The site on the sensor protein CitS from Halalkalibacterium halodurans posed a mixed chemical problem: a binder had to cover a partly hydrophobic face of β-strands while accommodating acidic side chains on those strands and the surrounding loops.

Target sequence: AQTHEFSNKLNTISGFLQLGKIDEAVDFIQKERKIQQEWIHFFIERVNDPTVSAVLLGKISQAQELGIDVDIDPSSQLLTPLQERQQELLVTMIGNLLENAFDALLASGIENKKIYISFTDMGDDFIFEVEDNGPGIPPQLMESIFEEGFSTKEGTHRGFGLALVKKAVHELGGAIFLEEGELGGACFVLTIPKHE

Starting antibody Fv: VH: EVQLVESGGGLVQPGGSLRLSCAASGFTFSIYHIHWVRQAPGKGLEWVAHISPSHGWTRYADSVKGRFTISADTSKNTAYLQMNSLRAEDTAVYYCARGGFRQPFDSWGQGTLVTVSS VL: DIQMTQSPSSLSASVGDRVTITCRASQSIYGYVAWYQQKPGKAPKLLIWAASKLESGVPSRFSGSRSGTDFTLTISSLQPEDFATYYCQQHYSWPRTFGQGTKVEIK

Here is the predicted structure of the unmutated complex.
Amino acid sequence: AQTHEFSNKLNTISGFLQLGKIDEAVDFIQKERKIQQEWIHFFIERVNDPTVSAVLLGKISQAQELGIDVDIDPSSQLLTPLQERQQELLVTMIGNLLENAFDALLASGIENKKIYISFTDMGDDFIFEVEDNGPGIPPQLMESIFEEGFSTKEGTHRGFGLALVKKAVHELGGAIFLEEGELGGACFVLTIPKHE
Amino acid sequence: EVQLVESGGGLVQPGGSLRLSCAASGFTFSIYHIHWVRQAPGKGLEWVAHISPSHGWTRYADSVKGRFTISADTSKNTAYLQMNSLRAEDTAVYYCARGGFRQPFDSWGQGTLVTVSS
Amino acid sequence: DIQMTQSPSSLSASVGDRVTITCRASQSIYGYVAWYQQKPGKAPKLLIWAASKLESGVPSRFSGSRSGTDFTLTISSLQPEDFATYYCQQHYSWPRTFGQGTKVEIK
Repeated sequence: AQTHEFSNKLNTISGFLQLGKIDEAVDFIQKERKIQQEWIHFFIERVNDPTVSAVLLGKISQAQELGIDVDIDPSSQLLTPLQERQQELLVTMIGNLLENAFDALLASGIENKKIYISFTDMGDDFIFEVEDNGPGIPPQLMESIFEEGFSTKEGTHRGFGLALVKKAVHELGGAIFLEEGELGGACFVLTIPKHE
Repeated sequence: EVQLVESGGGLVQPGGSLRLSCAASGFTFSIYHIHWVRQAPGKGLEWVAHISPSHGWTRYADSVKGRFTISADTSKNTAYLQMNSLRAEDTAVYYCARGGFRQPFDSWGQGTLVTVSS
Repeated sequence: DIQMTQSPSSLSASVGDRVTITCRASQSIYGYVAWYQQKPGKAPKLLIWAASKLESGVPSRFSGSRSGTDFTLTISSLQPEDFATYYCQQHYSWPRTFGQGTKVEIK
């Protein structure tokens, strides 16, 4: 996965340079460096779990390579310590929700692909949200999307990933559900009790 | 010190317009959501609108949707509420407040009075 | 919309009394309730958030608690400066909604 990311970035830089577009190559390099530094700074201040931070940073980098604009609500925070099992399953759930959003956006043909991430630990539950501006989920499919092996006619990953998320969140005593979001696509919400 | 200062209230006739301003200081403006909350005389509190200044995303109460527009200018650390097609029921003190994703309103301005009357 | 039903609408109490105000949410809000104090002519002031967390600078005689969708603000020993109207507010979902308020009168 990192090899493809790195190769794509190198190919982009090389393409600009081969076309004599030196200013564009410099701008691309500076943007990549600044974006990574801003995210690292955000996570040092707002996320107290290095494993969760690493997954989010990795997925943000992957999204950038796919041409997907990812943003995180700047008031998000995860400062409450996670139990070992909570950390393990949360990492799995975050990864699968983001992969589901990537797949939906890539299949959609939408030009300005966006994902919005929000999370909080301010109440008795951890809450995580992942929203995209993709095609959304038709109301008649809302129950089916969490079943193992579910797929529309495109892509099988969506069915396996969401089923895993549902199983994982239920093991933690939480829930997953779908809300209407501002972006017009799907907005998946995880709620996880801090204590059992 | 966190401060929010509203201005722009006044007397206006039904159907008229006003623009309220909320000048913010003492915190990083782009990190928080800015909200407008109103209180009719002798009545309770009603959330009106919010904006995320970093993204420009907005939400509105149903009672004002289509008539009010919230905006922000991050270079001036100021949020605005453009109120059009005003009605008598819009008469209230309008507060701006700081919040965030599922956060309470932890800082409030002093409020500015809007009176909609013939 | 999540309705916040607050009771009582008003109460009178003496200095030193224990005062309890309740608020019920129309659906689960996972403990995301704030309590505000508002004195006449002033903006609301945050007292409690996330059902039970005391905001910095707020006296310890104020406390909040939760039982399911029922939320309580308690003032353990009422002081003269606690004359005010109190509001609960859910900070979980859009739109943010408030209870109708409880006016606390001293004496």

Residues were numbered sequentially along each chain, not by an antibody scheme. All structures and binding outcomes here were computed, and none was measured.

The predicted verdict on the first mutant, light-chain Ala50Glu, was that binding worsened relative to the start. Alanine had only grazed target Met122 and Gly123. Glutamate hydrogen-bonded to the backbone of target Gly123 and Asp124, but brought its negative charge close to that aspartate. Repulsion probably outweighed the new bonds, and alanine stayed.

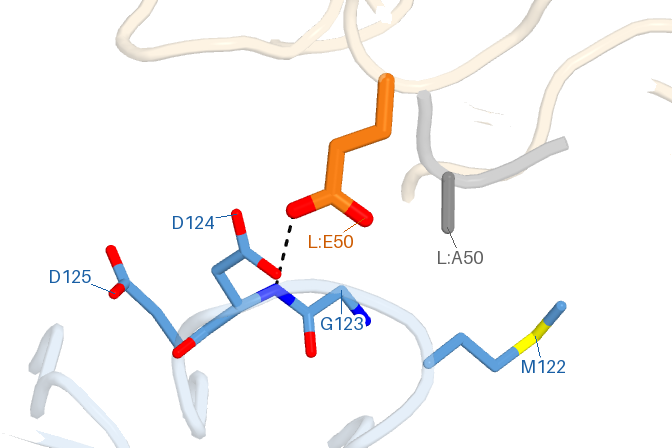
Light-chain Ala50Glu beside target Met122, Gly123, Asp124 and Asp125, with the old side chain gray, the new one orange and target residues blue. These views use one predicted model apiece and draw its polar contacts as dashes; the description keeps to bonds found in a majority of the models.

With the start still the baseline, light-chain Gly31Leu sharply lowered predicted affinity. This CDR-L1 glycine had made no steady target contact, yet with leucine the complex could not be modelled reliably. There may have been too little room for a bulky side chain.

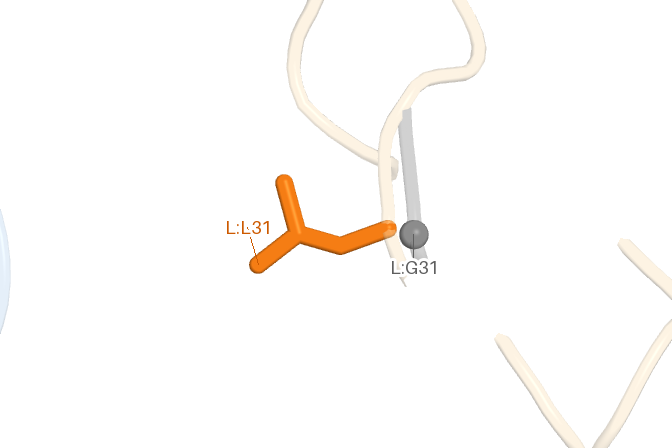
Light-chain Gly31Leu, with the old binder laid onto the new pose and no target residue near enough to draw.

As for light-chain Gly31Tyr, it was predicted to bind far more loosely than the start. Replacing the same glycine with an aromatic ring left the binding pose uncertain, again suggesting crowding.

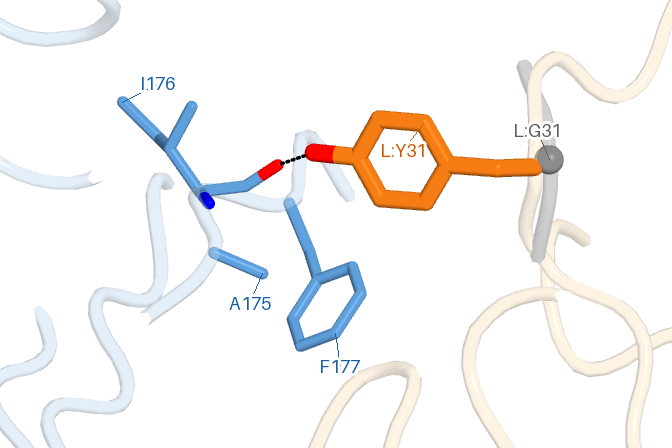
Light-chain Gly31Tyr near target Ala175, Ile176 and Phe177, with the old binder laid onto the new pose.

Carrying light-chain Tyr92Pro, the antibody was expected to be a much weaker binder than the start. The CDR-L3 tyrosine had rested against target Ile127, whereas the mutant had no dependable placement. Proline removed that ring and may also have distorted the loop.

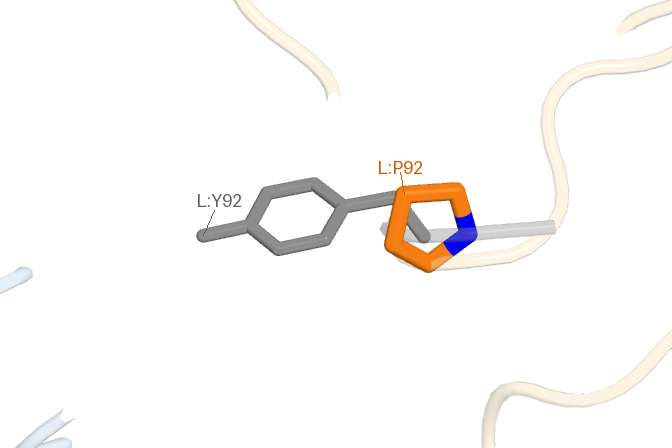
Light-chain Tyr92Pro, with the old binder overlaid on the new pose and no target residue within drawing range.

With light-chain Lys53Met, the design ranked far below the start in predicted binding. The CDR-L2 lysine had hydrogen-bonded to the backbone of target Met122, despite lying near the like charge of target Lys194. Methionine's side chain could not donate that bond, which may explain why no trustworthy pose emerged.

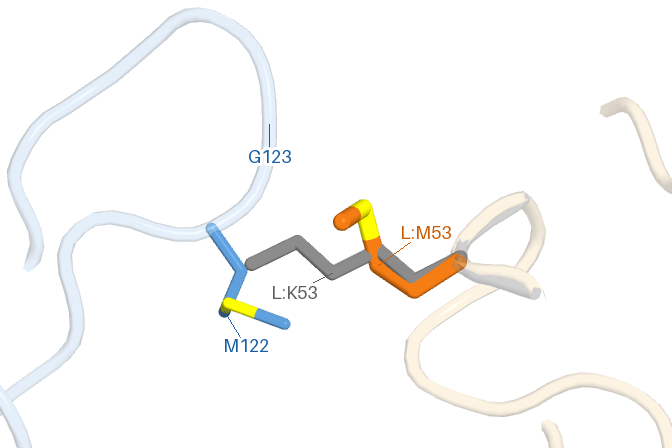
Light-chain Lys53Met near target Met122 and Gly123, with the old binder overlaid on the new pose.

The computed verdict on light-chain Gly31Ser was improved binding over the start. Where glycine had lacked a steady partner, serine lay against target Asp124 and hydrogen-bonded to its backbone. Light-chain Tyr30 gained a hydrogen bond to target Thr191, although light-chain Arg66 lost its salt bridge to target Asp124. A small polar group apparently fitted where leucine and tyrosine had not, and the change was kept.

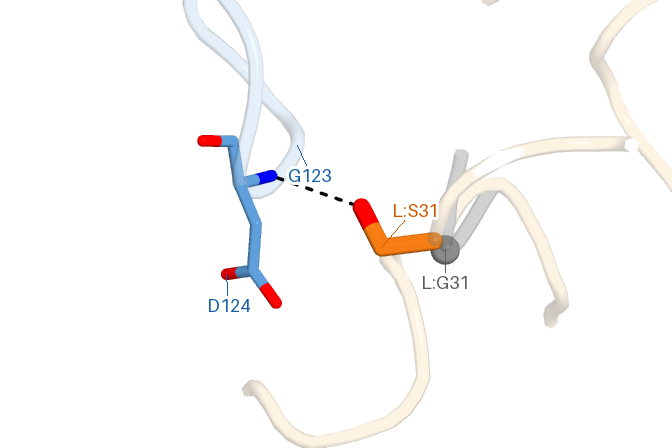
Light-chain Gly31Ser beside target Gly123 and Asp124.

Against this new baseline, heavy-chain Ile31Met greatly lowered predicted affinity. The CDR-H1 isoleucine had shared a backbone-to-backbone hydrogen bond with target Ser75, while the mutant could not be placed with confidence. Methionine offered the same backbone groups, so that contact alone did not explain the loss.

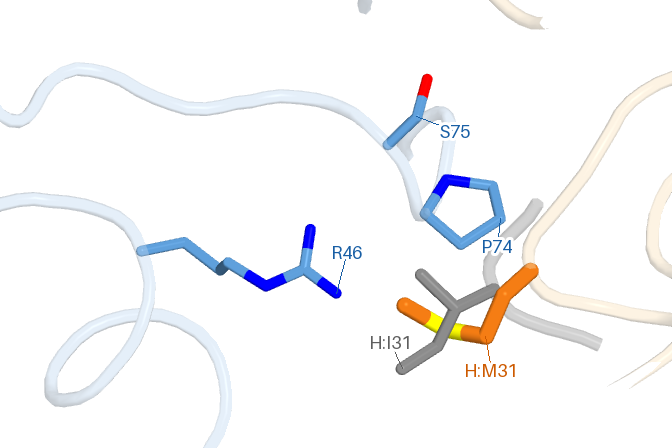
Heavy-chain Ile31Met with target Arg46, Pro74 and Ser75.

As for light-chain Tyr32Leu, modelled binding was far looser than in the best design so far. The CDR-L1 tyrosine had covered target Thr120, Gly123 and Ile127 and hydrogen-bonded to the backbone of target Gly123 and Asp125. Leucine gave no reliable complex, suggesting that hydrophobic bulk could not replace the ring and hydroxyl.

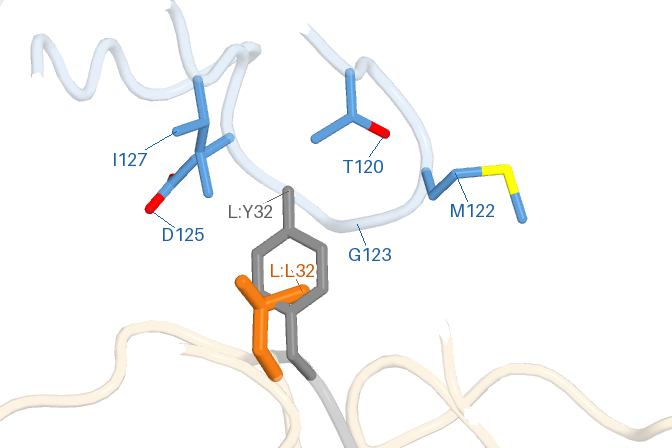
Light-chain Tyr32Leu with target Thr120, Met122, Gly123, Asp125 and Ile127.

Carrying heavy-chain His50Arg, the antibody was predicted to be a stronger binder than the best design so far. The CDR-H2 histidine had had no consistent target contact, but arginine formed a salt bridge with target Glu182. Heavy-chain Arg59 also gained a hydrogen bond to the backbone of target Glu180. A longer, positive side chain seemed to suit this acidic loop, and it was carried forward.

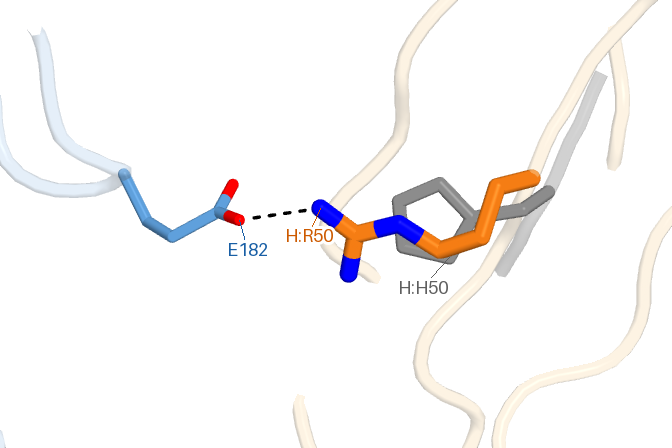
Heavy-chain His50Arg beside target Glu182.

With light-chain Trp49Leu, predicted binding ranked alongside that of the best design so far. Both residues at this framework position leaned on target Met122, so a smaller hydrophobic group seemed sufficient. Contacts gained elsewhere brought no clear advantage, and the change was not kept.

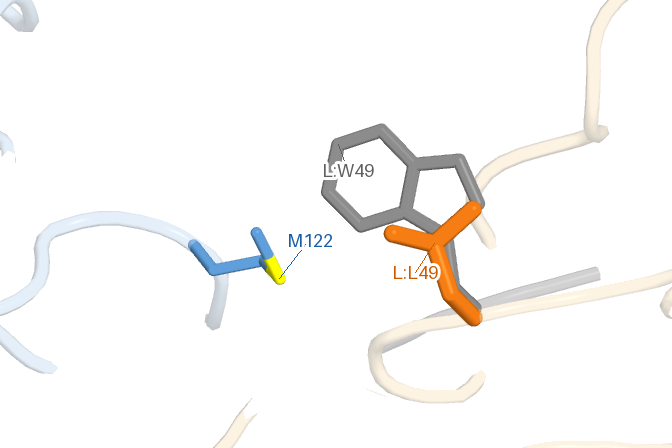
Light-chain Trp49Leu beside target Met122.

The predicted verdict on heavy-chain Gln103Ser was worse binding than the best design so far. Serine preserved this CDR-H3 position's contact with target Met122 but lost glutamine's hydrogen bond to the backbone of target Ser75, probably for lack of reach. Light-chain Tyr32 also lost its bond to the backbone of target Gly123. Glutamine stayed.

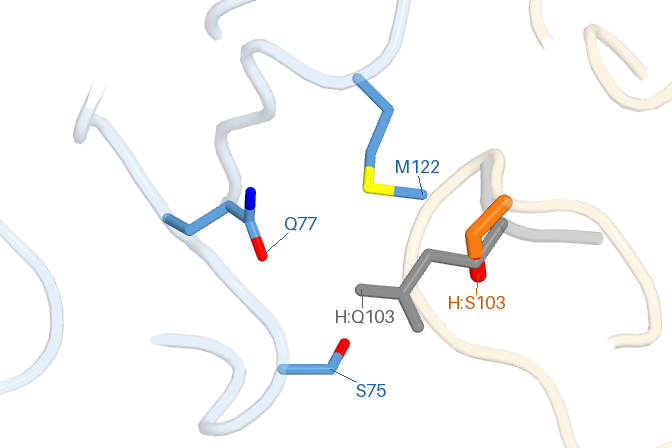
Heavy-chain Gln103Ser with target Ser75, Gln77 and Met122.

Relative to the best design so far, light-chain Trp49Tyr raised predicted affinity. Tryptophan had packed against target Met122, whereas tyrosine only brushed it, so the contacts did not account for the gain. The change was kept.

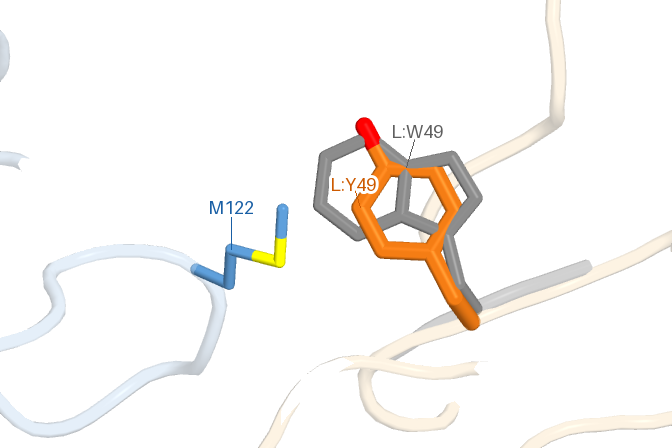
Light-chain Trp49Tyr beside target Met122.

As for heavy-chain Trp57Tyr together with heavy-chain Phe101Tyr, the mutant was predicted to bind more tightly than the best design so far. In CDR-H2, Tyr57 retained tryptophan's contacts with target Tyr116, Glu182 and Leu183. In CDR-H3, Tyr101 retained the backbone bond to target Ser75 and the packing across target Ser118, Phe119, Thr120, Ile127 and Glu129, adding a hydrogen bond to that glutamate. The new hydroxyl plausibly helped, but neither change was tested alone. Both were carried forward.

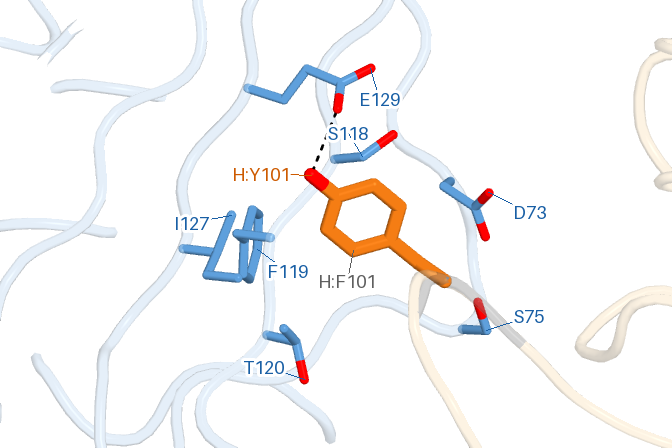
Heavy-chain Phe101Tyr with target Asp73, Ser75, Ser118, Phe119, Thr120, Ile127 and Glu129.

Carrying heavy-chain Tyr101Asn, the antibody was expected to be a weaker binder than the best design so far. Asparagine kept the backbone bond to target Ser75 and hydrogen-bonded to the backbone of target Phe119, but gave up the ring's broad packing and the bond to target Glu129. Heavy-chain Ile31 and Gln103 also lost their bonds to target Ser75. The strands appeared to favor aromatic cover, and tyrosine stayed.

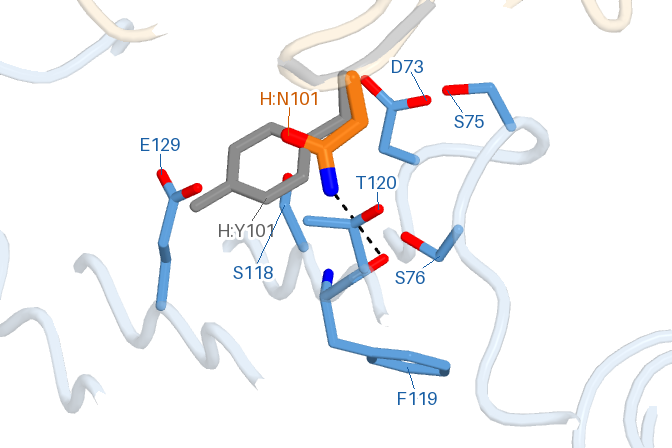
Heavy-chain Tyr101Asn with target Asp73, Ser75, Ser76, Ser118, Phe119, Thr120 and Glu129.

With light-chain Tyr49Met, the mutant ranked about level with the best design so far in predicted binding. Tyrosine had by then settled against target Met122, and methionine did likewise, suggesting that a ring was not essential. The change was not adopted.

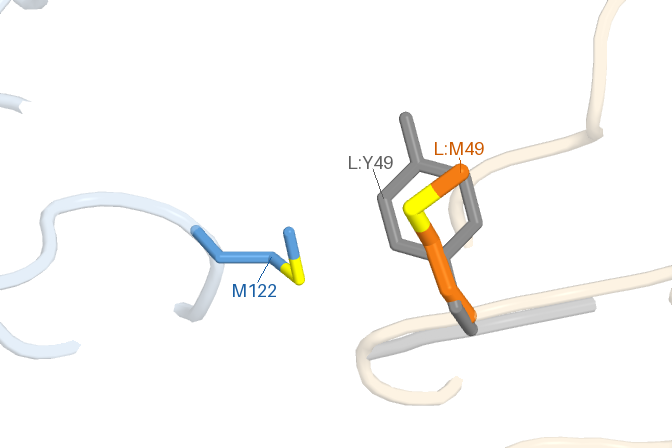
Light-chain Tyr49Met beside target Met122.

The best design overall combined light-chain Gly31Ser and Trp49Tyr with heavy-chain His50Arg, Trp57Tyr and Phe101Tyr. Its predicted binding ranked far above that of the start, and its interface was modelled with confidence.

Final sequence: VH: EVQLVESGGGLVQPGGSLRLSCAASGFTFSIYHIHWVRQAPGKGLEWVARISPSHGYTRYADSVKGRFTISADTSKNTAYLQMNSLRAEDTAVYYCARGGYRQPFDSWGQGTLVTVSS VL: DIQMTQSPSSLSASVGDRVTITCRASQSIYSYVAWYQQKPGKAPKLLIYAASKLESGVPSRFSGSRSGTDFTLTISSLQPEDFATYYCQQHYSWPRTFGQGTKVEIK

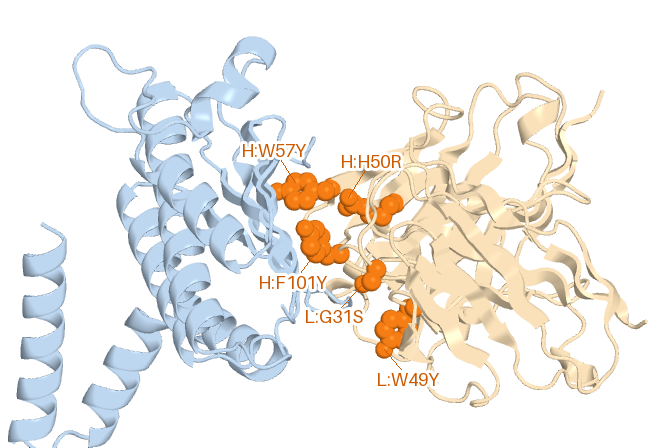
The whole final complex, with the target pale blue, the binder pale orange and side chains that differ from the start as orange spheres.

The predictions favored aromatic cover around target Thr120 and Ile127, supplied by tyrosines at heavy-chain 101 and light-chain 32 and 92, with another ring at heavy-chain 57 against target Tyr116 and Leu183. They favored positive charge facing the glutamates, with heavy-chain Arg50 and Arg59 at target Glu182, and heavy-chain Arg102 at target Glu129 and Glu179. Hydrogen bonds to the target's loop backbone came from a small serine at light-chain 31 and the longer light-chain Lys53 and heavy-chain Gln103. Light-chain 49 tolerated several hydrophobic side chains, with tyrosine and methionine about level.

The predictions argued against an acid at light-chain 50 beside target Asp124, bulk at light-chain 31, proline at light-chain 92 and methionine at heavy-chain 31. They also disfavored giving up the central rings or the side chains that bonded to the target's backbone.